Interviewer: The target is a bacterial response regulator transcription factor, with this sequence: MGKTRILLVDDHQVVLGGIKSALEEYPEFSVVAEARDGREGVKKVLQHKPDIVIMDLSLPDLNGVDATMQIKRAVPNTRVIIFTMYSDREYVISLLKAGISGYVLKEDSISDLVLAVQAVRRGGTYFSTTAPKVWQECGKFLERPGRALDGFDSLTLREREVLQLFAEGCSVKDVASKLHLSPKTVETHKYHIMEKLGACSVVELARIAIRKKLIQA

The starting design is a 93-residue minibinder: GPSPEEAEAAYEAFKDAVMMLLLWIVRRAVLGMLDLDPDDDEAEALIGAVKDRMMERFGDAAERHERGREGVKAAYREVHAQLVDLLRELRAQ

Predicted structure:
Amino acid sequence: MGKTRILLVDDHQVVLGGIKSALEEYPEFSVVAEARDGREGVKKVLQHKPDIVIMDLSLPDLNGVDATMQIKRAVPNTRVIIFTMYSDREYVISLLKAGISGYVLKEDSISDLVLAVQAVRRGGTYFSTTAPKVWQECGKFLERPGRALDGFDSLTLREREVLQLFAEGCSVKDVASKLHLSPKTVETHKYHIMEKLGACSVVELARIAIRKKLIQA
Amino acid sequence: GPSPEEAEAAYEAFKDAVMMLLLWIVRRAVLGMLDLDPDDDEAEALIGAVKDRMMERFGDAAERHERGREGVKAAYREVHAQLVDLLRELRAQ
């Protein structure tokens, strides 16, 4: 298999140098070009047709979101990994719709970016951690074509019991003891409940359960 | 600094958030890498099975890594790589 051809777009020379150094430690990668603004990035993608573009969002002319959209439209086989600051997280929905293959925060390690490149070259995706509200909102927008936000009707009887105990302030360990389940089984129920109710924490689950009772009372 | 109770709650909240991110990715990865119809009941069943498997692997990985944000990130990286490998194997069939 030939080398994976990678193009870097970032307006900070130190960042470009760091990414290039990290990637070139792997013989299967080749950094074929660098760009320092969005228009230059789009132009060089058209010229080089790389396998992967690593794209910053905060670029001085054409922002990275718009550059990504242009690239995906013009060279759909080029996969885009976003590598950006946490402050740019609000664009995640637009970028997912544009078809990005990865999203890594600069606050993460450079090793996370290397892992993202390795996953994406294999045909996969890599999405590093973000604020819970960001990807909870992404899930609501992208994954619920026919169901309302209120998933209470879809909870199993056991899931309702677990939710009620969380609403009463029980920990996972407390729930496990009270229901004669393993803590791992309780965690599985917790995550299924979280998916069905669109929550990312036990505190949010408790808040949702209490609100439901207040409305129904 | 935070109390031990506050630190434990923050750790659990971060771990839960990362798990929910992983499950969100599973749906997209299954549909996209295996080129499945999102309206197909068999696709939904497969997504559910992969989600349950990744939940188990993430829980086990989180127990093996240090307790804290860096350990949770390491568990995420480990399990995400396993997901990609699993789906590449399934696609090859």

Where do the two meet?

Designer: Binder helix 1 lies across nonpolar target side chains, including Phe127, Pro132, Trp135 and Met194. Helix 2 meets the target's Lys184, His192 and Glu195, while helix 3 reaches its Asp112, Arg122 and the loop around Tyr126. All structures and outcomes here are computed rather than measured, so real binding may differ.

Interviewer: Binder Val84, in helix 3, rests against target Arg122. Evaluate valine 84 to alanine: better binder, worse binder, or equivalent?

Designer: Equivalent, as predicted. Alanine only grazes Arg122, which suggests that valine's contact contributes little. The starting design remains the running best.

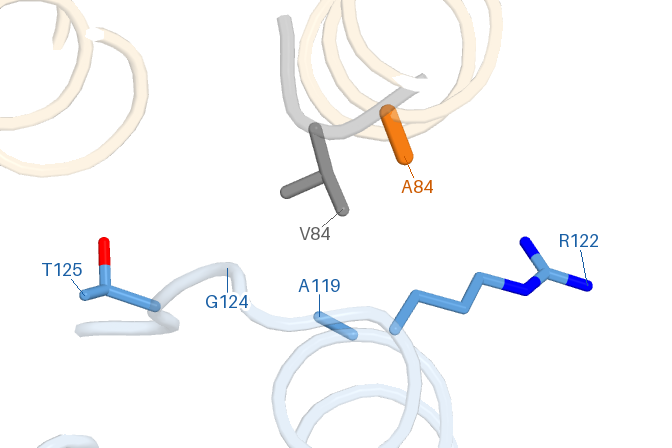
Valine 84 to alanine, with the old side chain gray, the new one orange, and target Ala119, Arg122, Gly124 and Thr125 blue. Here and below, any dashes link polar atoms that lie close in one sampled model; the description keeps to bonds found in a majority of the models.

Interviewer: Binder Met19, in helix 1, touches target Tyr191. Binder Tyr76, in helix 3, lies against target Tyr126 and hydrogen-bonds to the Phe127 backbone. What's the verdict on methionine 19 to leucine with tyrosine 76 to leucine?

Designer: Unfavourable, with weaker predicted binding and no reliable placement of the binder. Leucine cannot supply tyrosine's ring or hydroxyl, a plausible cost, though either mutation could be responsible.

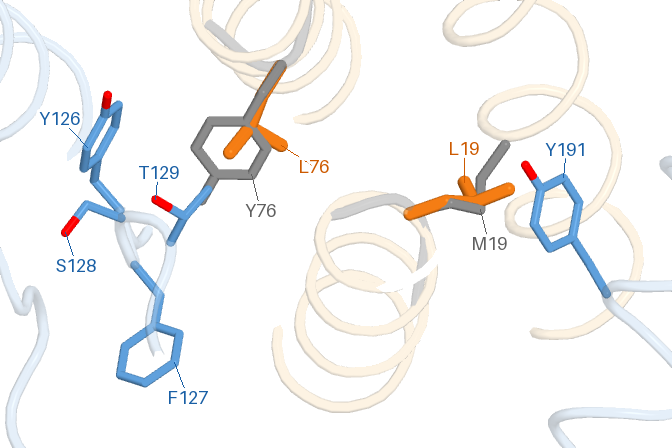
Tyrosine 76 to leucine and methionine 19 to leucine, overlaid on the earlier pose near target Tyr126, Phe127 and Tyr191.

Interviewer: Binder Met20, in helix 1, nestles among target Met194, Glu195 and Cys200. Does methionine 20 to phenylalanine weaken binding?

Designer: Yes, it is predicted to. The new contacts are uncertain, but a rigid ring may fit poorly where flexible methionine can bend around its neighbours.

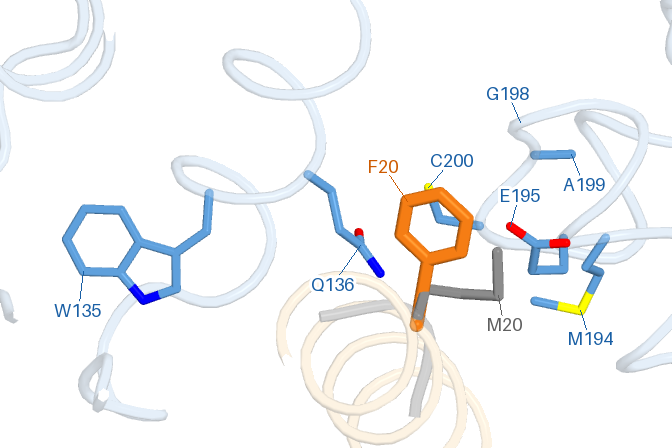
Methionine 20 to phenylalanine, near target Met194, Glu195 and Cys200.

Interviewer: Binder Asp16, in helix 1, forms a salt bridge with target Lys190, hydrogen-bonds to Tyr191 and touches Met194. Is aspartate 16 to arginine expected to enhance or reduce affinity?

Designer: It is expected to reduce it. No dependable pose emerges, but reversing the charge probably turns attraction to Lys190 into repulsion.

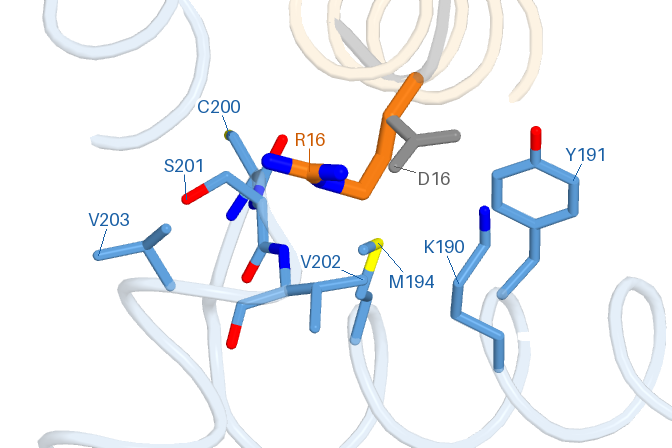
Aspartate 16 to arginine, overlaid on the earlier pose near target Lys190, Tyr191 and Met194.

Interviewer: Binder Arg77, in helix 3, makes a salt bridge with target Asp112 and leans on Leu115. Is arginine 77 to valine predicted to improve on the running best?

Designer: No, it is roughly equal, although its position on the target is uncertain. Valine cannot form that salt bridge, so the pairing may be dispensable.

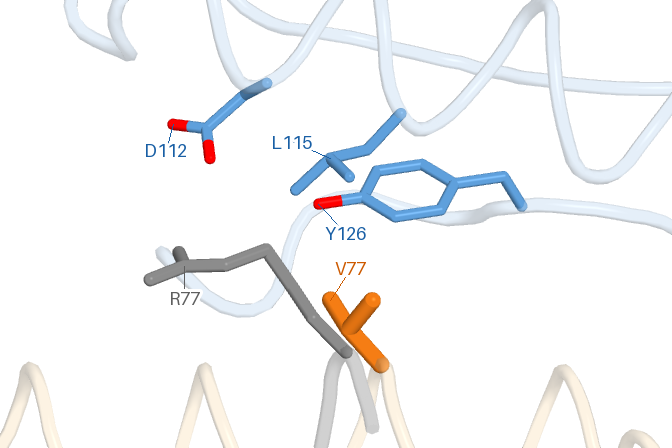
Arginine 77 to valine, near target Asp112, Leu115 and Tyr126.

Interviewer: Return to binder Val84, beside target Arg122. Evaluate valine 84 to glutamine: better, worse, or equivalent?

Designer: Equivalent in the prediction. Glutamine settles against target Ala119 instead, while binder Ala17 picks up target Gln136 and binder Trp24 picks up target Leu142. Extra contacts do not necessarily make a better design.

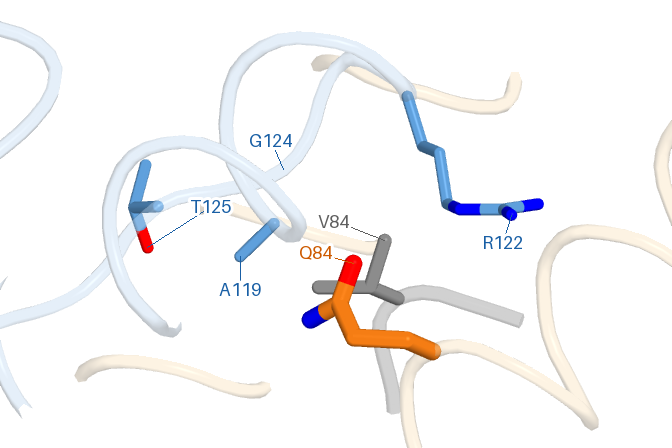
Valine 84 to glutamine, near target Ala119 and Arg122.

Interviewer: Binder Asp16 pairs with target Lys190, and binder Met55, in helix 2, lies against target Tyr191 and His192. What's the verdict on aspartate 16 to leucine with methionine 55 to tyrosine?

Designer: Unfavourable: modelled binding weakens, and the pose is unresolved. Both trials that remove Asp16 fare worse, consistent with its salt bridge and hydrogen bond mattering, but the bulky tyrosine could also contribute here.

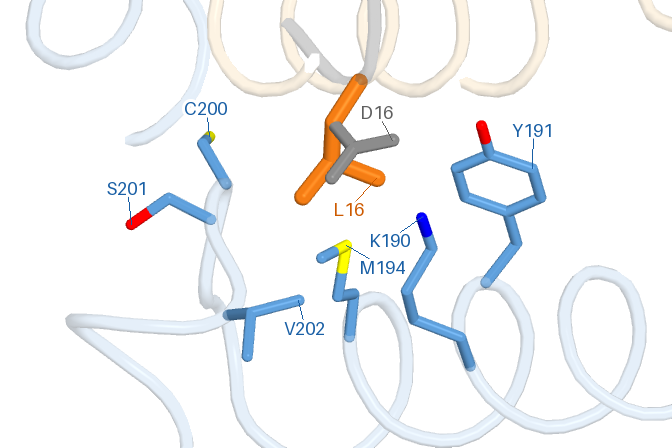
Aspartate 16 to leucine, overlaid on the earlier pose near target Lys190, Tyr191 and Met194.

Interviewer: In binder helix 1, Ala13 just brushes target Cys200, and Ala29 has no consistent partner. Does alanine 13 to glutamate with alanine 29 to aspartate weaken binding?

Designer: No, predicted binding strengthens, and this becomes the running best. Glu13 forms a salt bridge with target Lys133 and touches Ser201. Asp29 sits against target Gly124 and Thr125, hydrogen-bonding to the threonine's backbone and side chain. Between them, binder Val18 and Leu21 gain contact with target Pro132, and binder Trp24 with target Trp135. The acids may fasten the helix on either side of its nonpolar middle, though their separate contributions are unknown.

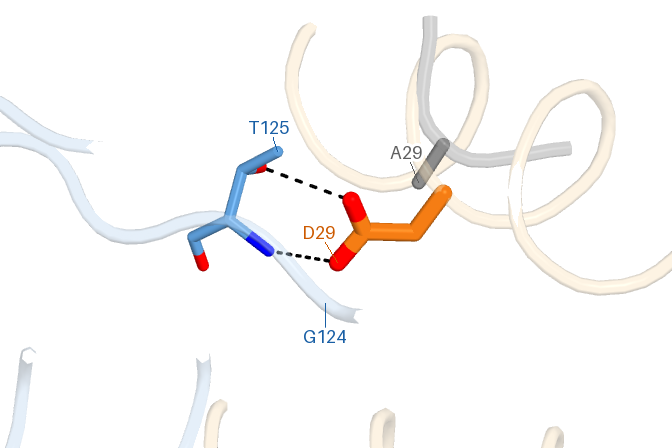
Alanine 29 to aspartate, near target Gly124 and Thr125.

Interviewer: Binder Arg27, in helix 1, makes no lasting target contact, while binder Arg77 pairs with target Asp112. Is arginine 27 to valine with arginine 77 to glycine expected to enhance or reduce affinity?

Designer: It is expected to reduce it greatly, with no trustworthy pose. Valine is tolerated at 77 in the starting design, so the lost salt bridge alone seems an unlikely explanation. Glycine may loosen helix 3, or Arg27 may support the binder's fold.

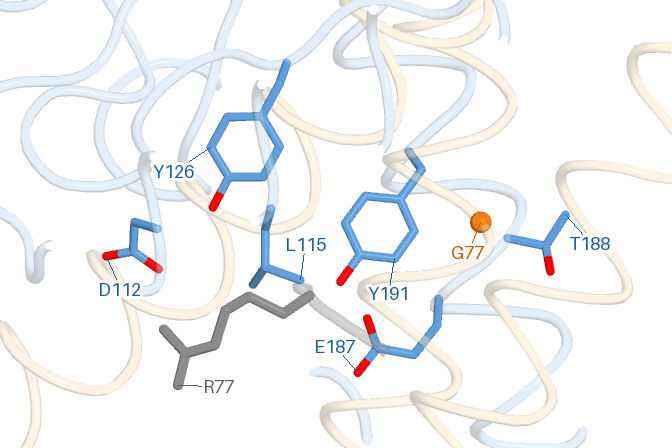
Arginine 77 to glycine, overlaid on the earlier pose near target Asp112, Leu115 and Tyr126.

Interviewer: Binder Trp24, in helix 1, contacts a target patch including Leu96, Phe127 and Trp135. Binder Tyr76 holds the target loop at Tyr126, Phe127 and Thr129. Is tryptophan 24 to isoleucine with tyrosine 76 to serine a predicted improvement?

Designer: No, a large step backward, and the binder cannot be placed with confidence. Replacing both aromatic side chains with smaller ones probably strips away much of the packing, though the loss cannot be assigned to either alone.

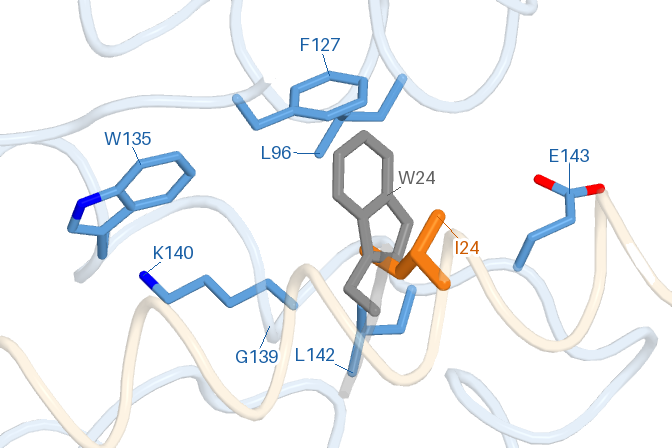
Tryptophan 24 to isoleucine, near target Leu96, Phe127 and Trp135.

Interviewer: Binder Phe14, in helix 1, touches target Pro132. Evaluate phenylalanine 14 to threonine: better, worse, or equivalent?

Designer: Predicted to be equivalent, so phenylalanine stays. Threonine makes no stable contact, and binder Glu13 loses target Ser201. Meanwhile binder Leu21 gains target Phe127, and binder Lys73 forms a salt bridge with target Asp112. These shifts may cancel, or the ring may simply matter little.

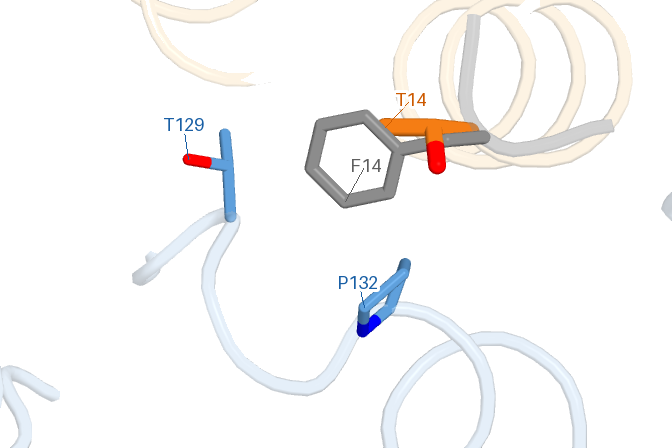
Phenylalanine 14 to threonine, near target Thr129 and Pro132.

Interviewer: Binder Glu56, in helix 2, has no regular partner on the target. What's the verdict on glutamate 56 to glutamine?

Designer: Strongly unfavourable, with much weaker predicted binding and an uncertain pose. The contacts do not explain this. Glutamine keeps the size but removes the charge, so a longer-range attraction, perhaps to target Lys184, is one possibility.

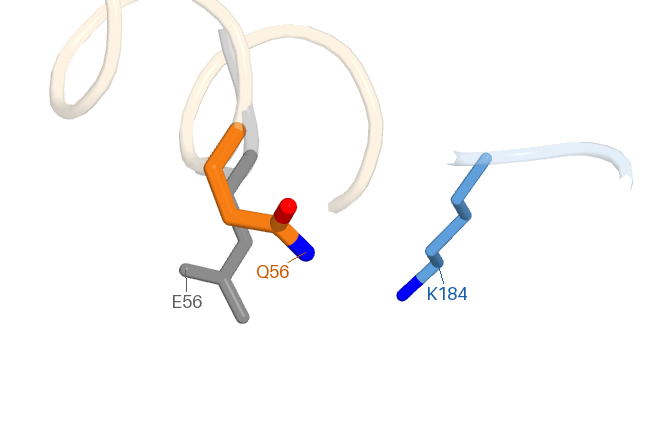
Glutamate 56 to glutamine, shown with target Lys184.

Interviewer: Binder Asp60, also in helix 2, forms a salt bridge with target Lys184. Does aspartate 60 to tryptophan weaken binding?

Designer: Yes, according to the prediction. Where the ring would sit is unclear, but a bulky neutral residue cannot replace the charge pairing, which likely accounts for the drop.

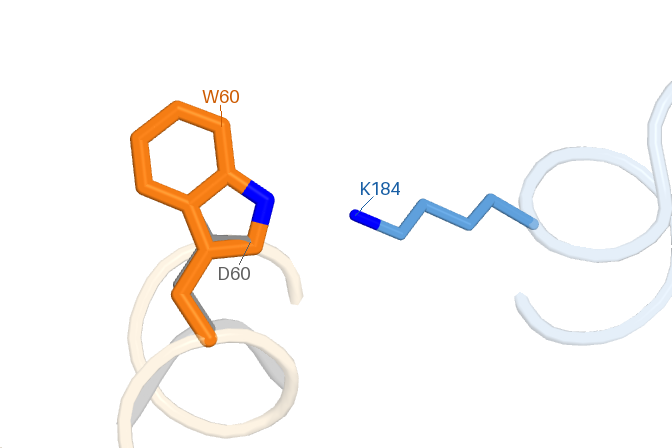
Aspartate 60 to tryptophan, shown with target Lys184.

Interviewer: Binder Val84 still rests on target Arg122. Is valine 84 to isoleucine expected to enhance or reduce affinity?

Designer: It is expected to enhance it, and Ile84 joins Glu13 and Asp29 in the running best. It touches the same Arg122, so no new partner explains the gain. Since alanine and glutamine make little difference in the starting design, the benefit may require a side chain both larger than valine and nonpolar.

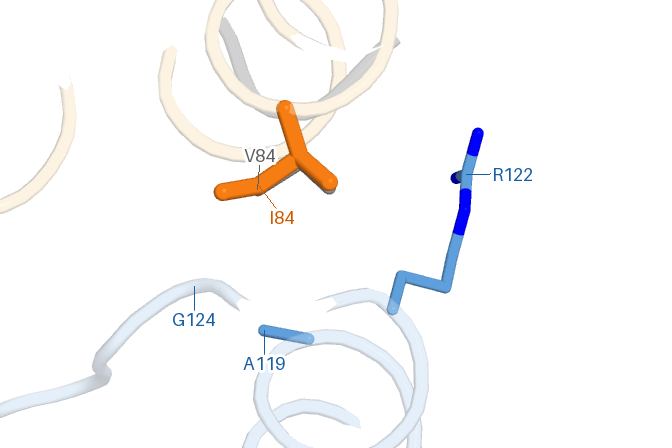
Valine 84 to isoleucine, near target Ala119, Arg122 and Gly124.

Interviewer: Binder Arg88, in helix 3, lies against target Arg122 and hydrogen-bonds to its backbone, bringing positive charges close together. Is arginine 88 to tryptophan predicted to improve on the running best?

Designer: Yes, a large improvement, and it is carried forward. Trp88 contacts target Met1 and Arg122. Binder Ile84 gains target Ala119 and binder Leu21 gains target Phe127, although binder Arg28 loses a hydrogen bond to the backbone of target Ile100. Tryptophan probably relieves the repulsion while offering the broad aromatic face that arginine often favours.

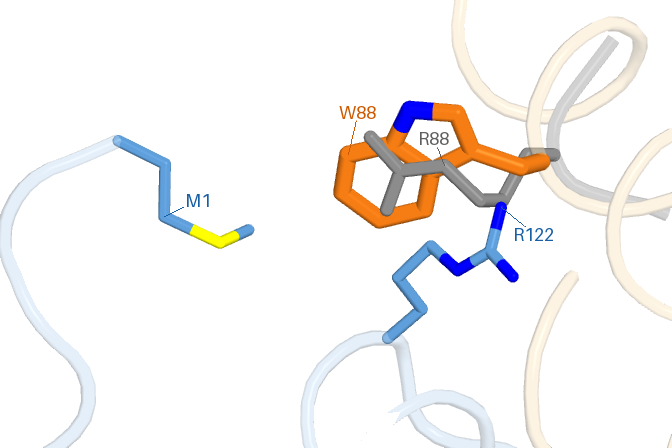
Arginine 88 to tryptophan, near target Met1 and Arg122.

Interviewer: Binder Asp29 hydrogen-bonds to target Thr125, and binder Asp52, in helix 2, to target His192. Evaluate aspartate 29 to histidine with aspartate 52 to leucine: better, worse, or equivalent?

Designer: A worse binder, as modelled. His29 keeps the packing and the backbone bond but loses the bond to Thr125's side chain. Leu52 only skims target Thr188 and His192. Binder Met55 also loses target His192, and binder Tyr76 loses target Tyr126. Either missing hydrogen bond could loosen the surrounding fit.

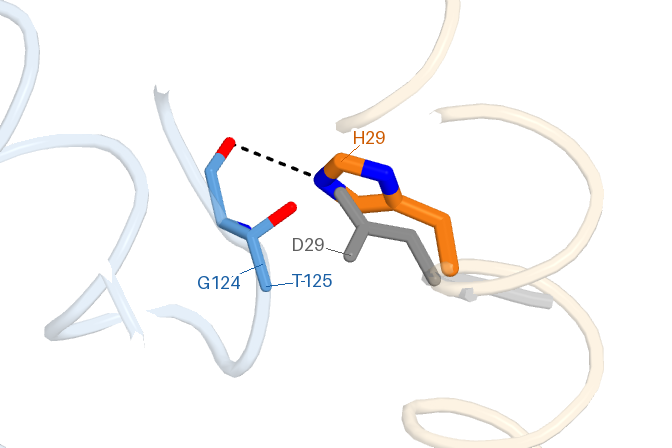
Aspartate 29 to histidine, near target Gly124 and Thr125.

Interviewer: Binder His80, in helix 3, hydrogen-bonds to the backbone of target Thr125 and rests against Tyr126. What's the verdict on histidine 80 to arginine?

Designer: Very unfavourable: predicted binding falls sharply, leaving no convincing pose. Arginine can donate hydrogen bonds too, but it is probably too long to reproduce the compact ring's fit against this loop.

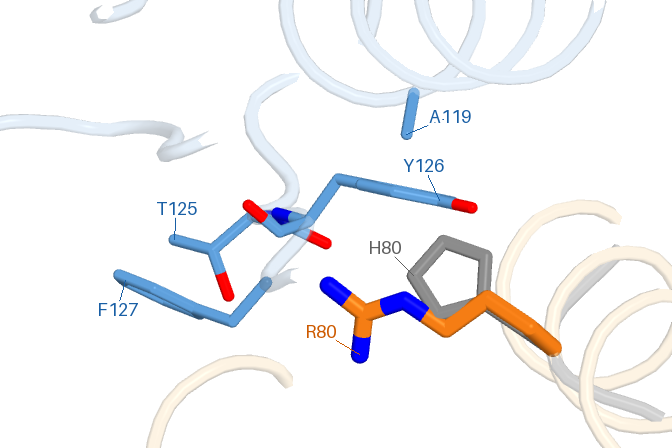
Histidine 80 to arginine, overlaid on the earlier pose near target Thr125 and Tyr126.

Interviewer: In helix 1, binder Ala17 touches target Pro132 and Lys133, while binder Leu21 sits among target Phe127, Thr129, Pro132 and Trp135. Does alanine 17 to lysine with leucine 21 to arginine weaken binding?

Designer: Yes, severely in the prediction, and the new contacts cannot be established. Long, positive side chains likely suit this mostly nonpolar patch poorly, especially beside target Lys133. The trial does not separate their effects.

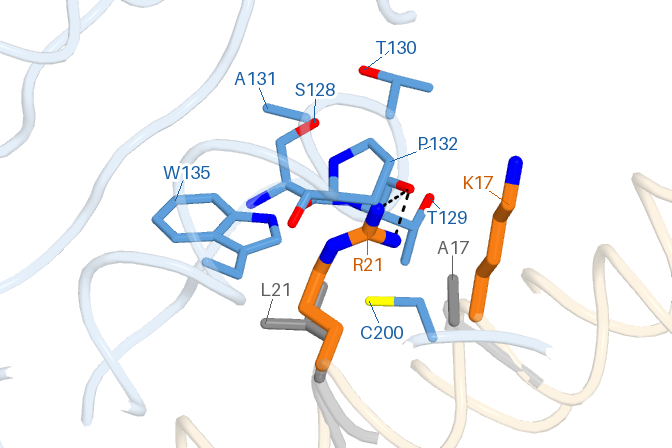
Leucine 21 to arginine and alanine 17 to lysine, near target Thr129, Pro132 and Trp135.

Interviewer: Which design is best overall?

Designer: The one combining alanine 13 to glutamate, alanine 29 to aspartate, valine 84 to isoleucine and arginine 88 to tryptophan. It has a confidently modelled interface and is predicted to bind far better than the start.

Its sequence is: GPSPEEAEAAYEEFKDAVMMLLLWIVRRDVLGMLDLDPDDDEAEALIGAVKDRMMERFGDAAERHERGREGVKAAYREVHAQLIDLLWELRAQ

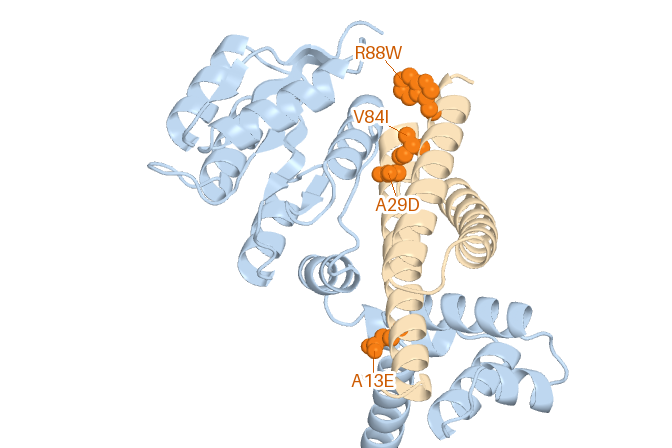
The final complex, with the target pale blue, the binder pale orange and side chains that differ from the start as orange spheres.

Interviewer: What does this target want from a binder?

Designer: The predictions favour a nonpolar middle on helix 1, with Ala17, flexible Met20, Leu21 and Trp24 covering target Phe127, Pro132, Trp135 and Met194. Around it they favour acids: binder Glu13 for target Lys133, Asp16 for Lys190, Asp29 for Thr125, Asp52 for His192 and Asp60 for Lys184. Binder Glu56 is also preferred, despite lacking a direct partner.

On helix 3, they favour Tyr76 and His80, rings that hydrogen-bond to the target loop's backbone, followed by nonpolar Ile84 and aromatic Trp88 against target Arg122. The evidence for binder positions 13, 17, 21, 24, 29, 52 and 76 comes only from paired mutations, so their individual roles are less certain.

Threonine at binder position 14 and valine at 77 appear tolerable. The predictions argue against removing the acids that face target lysines, putting a rigid ring at 20, shrinking the aromatics at 24 and 76 together, or placing long positive side chains in the nonpolar middle or at positions 80 and 88.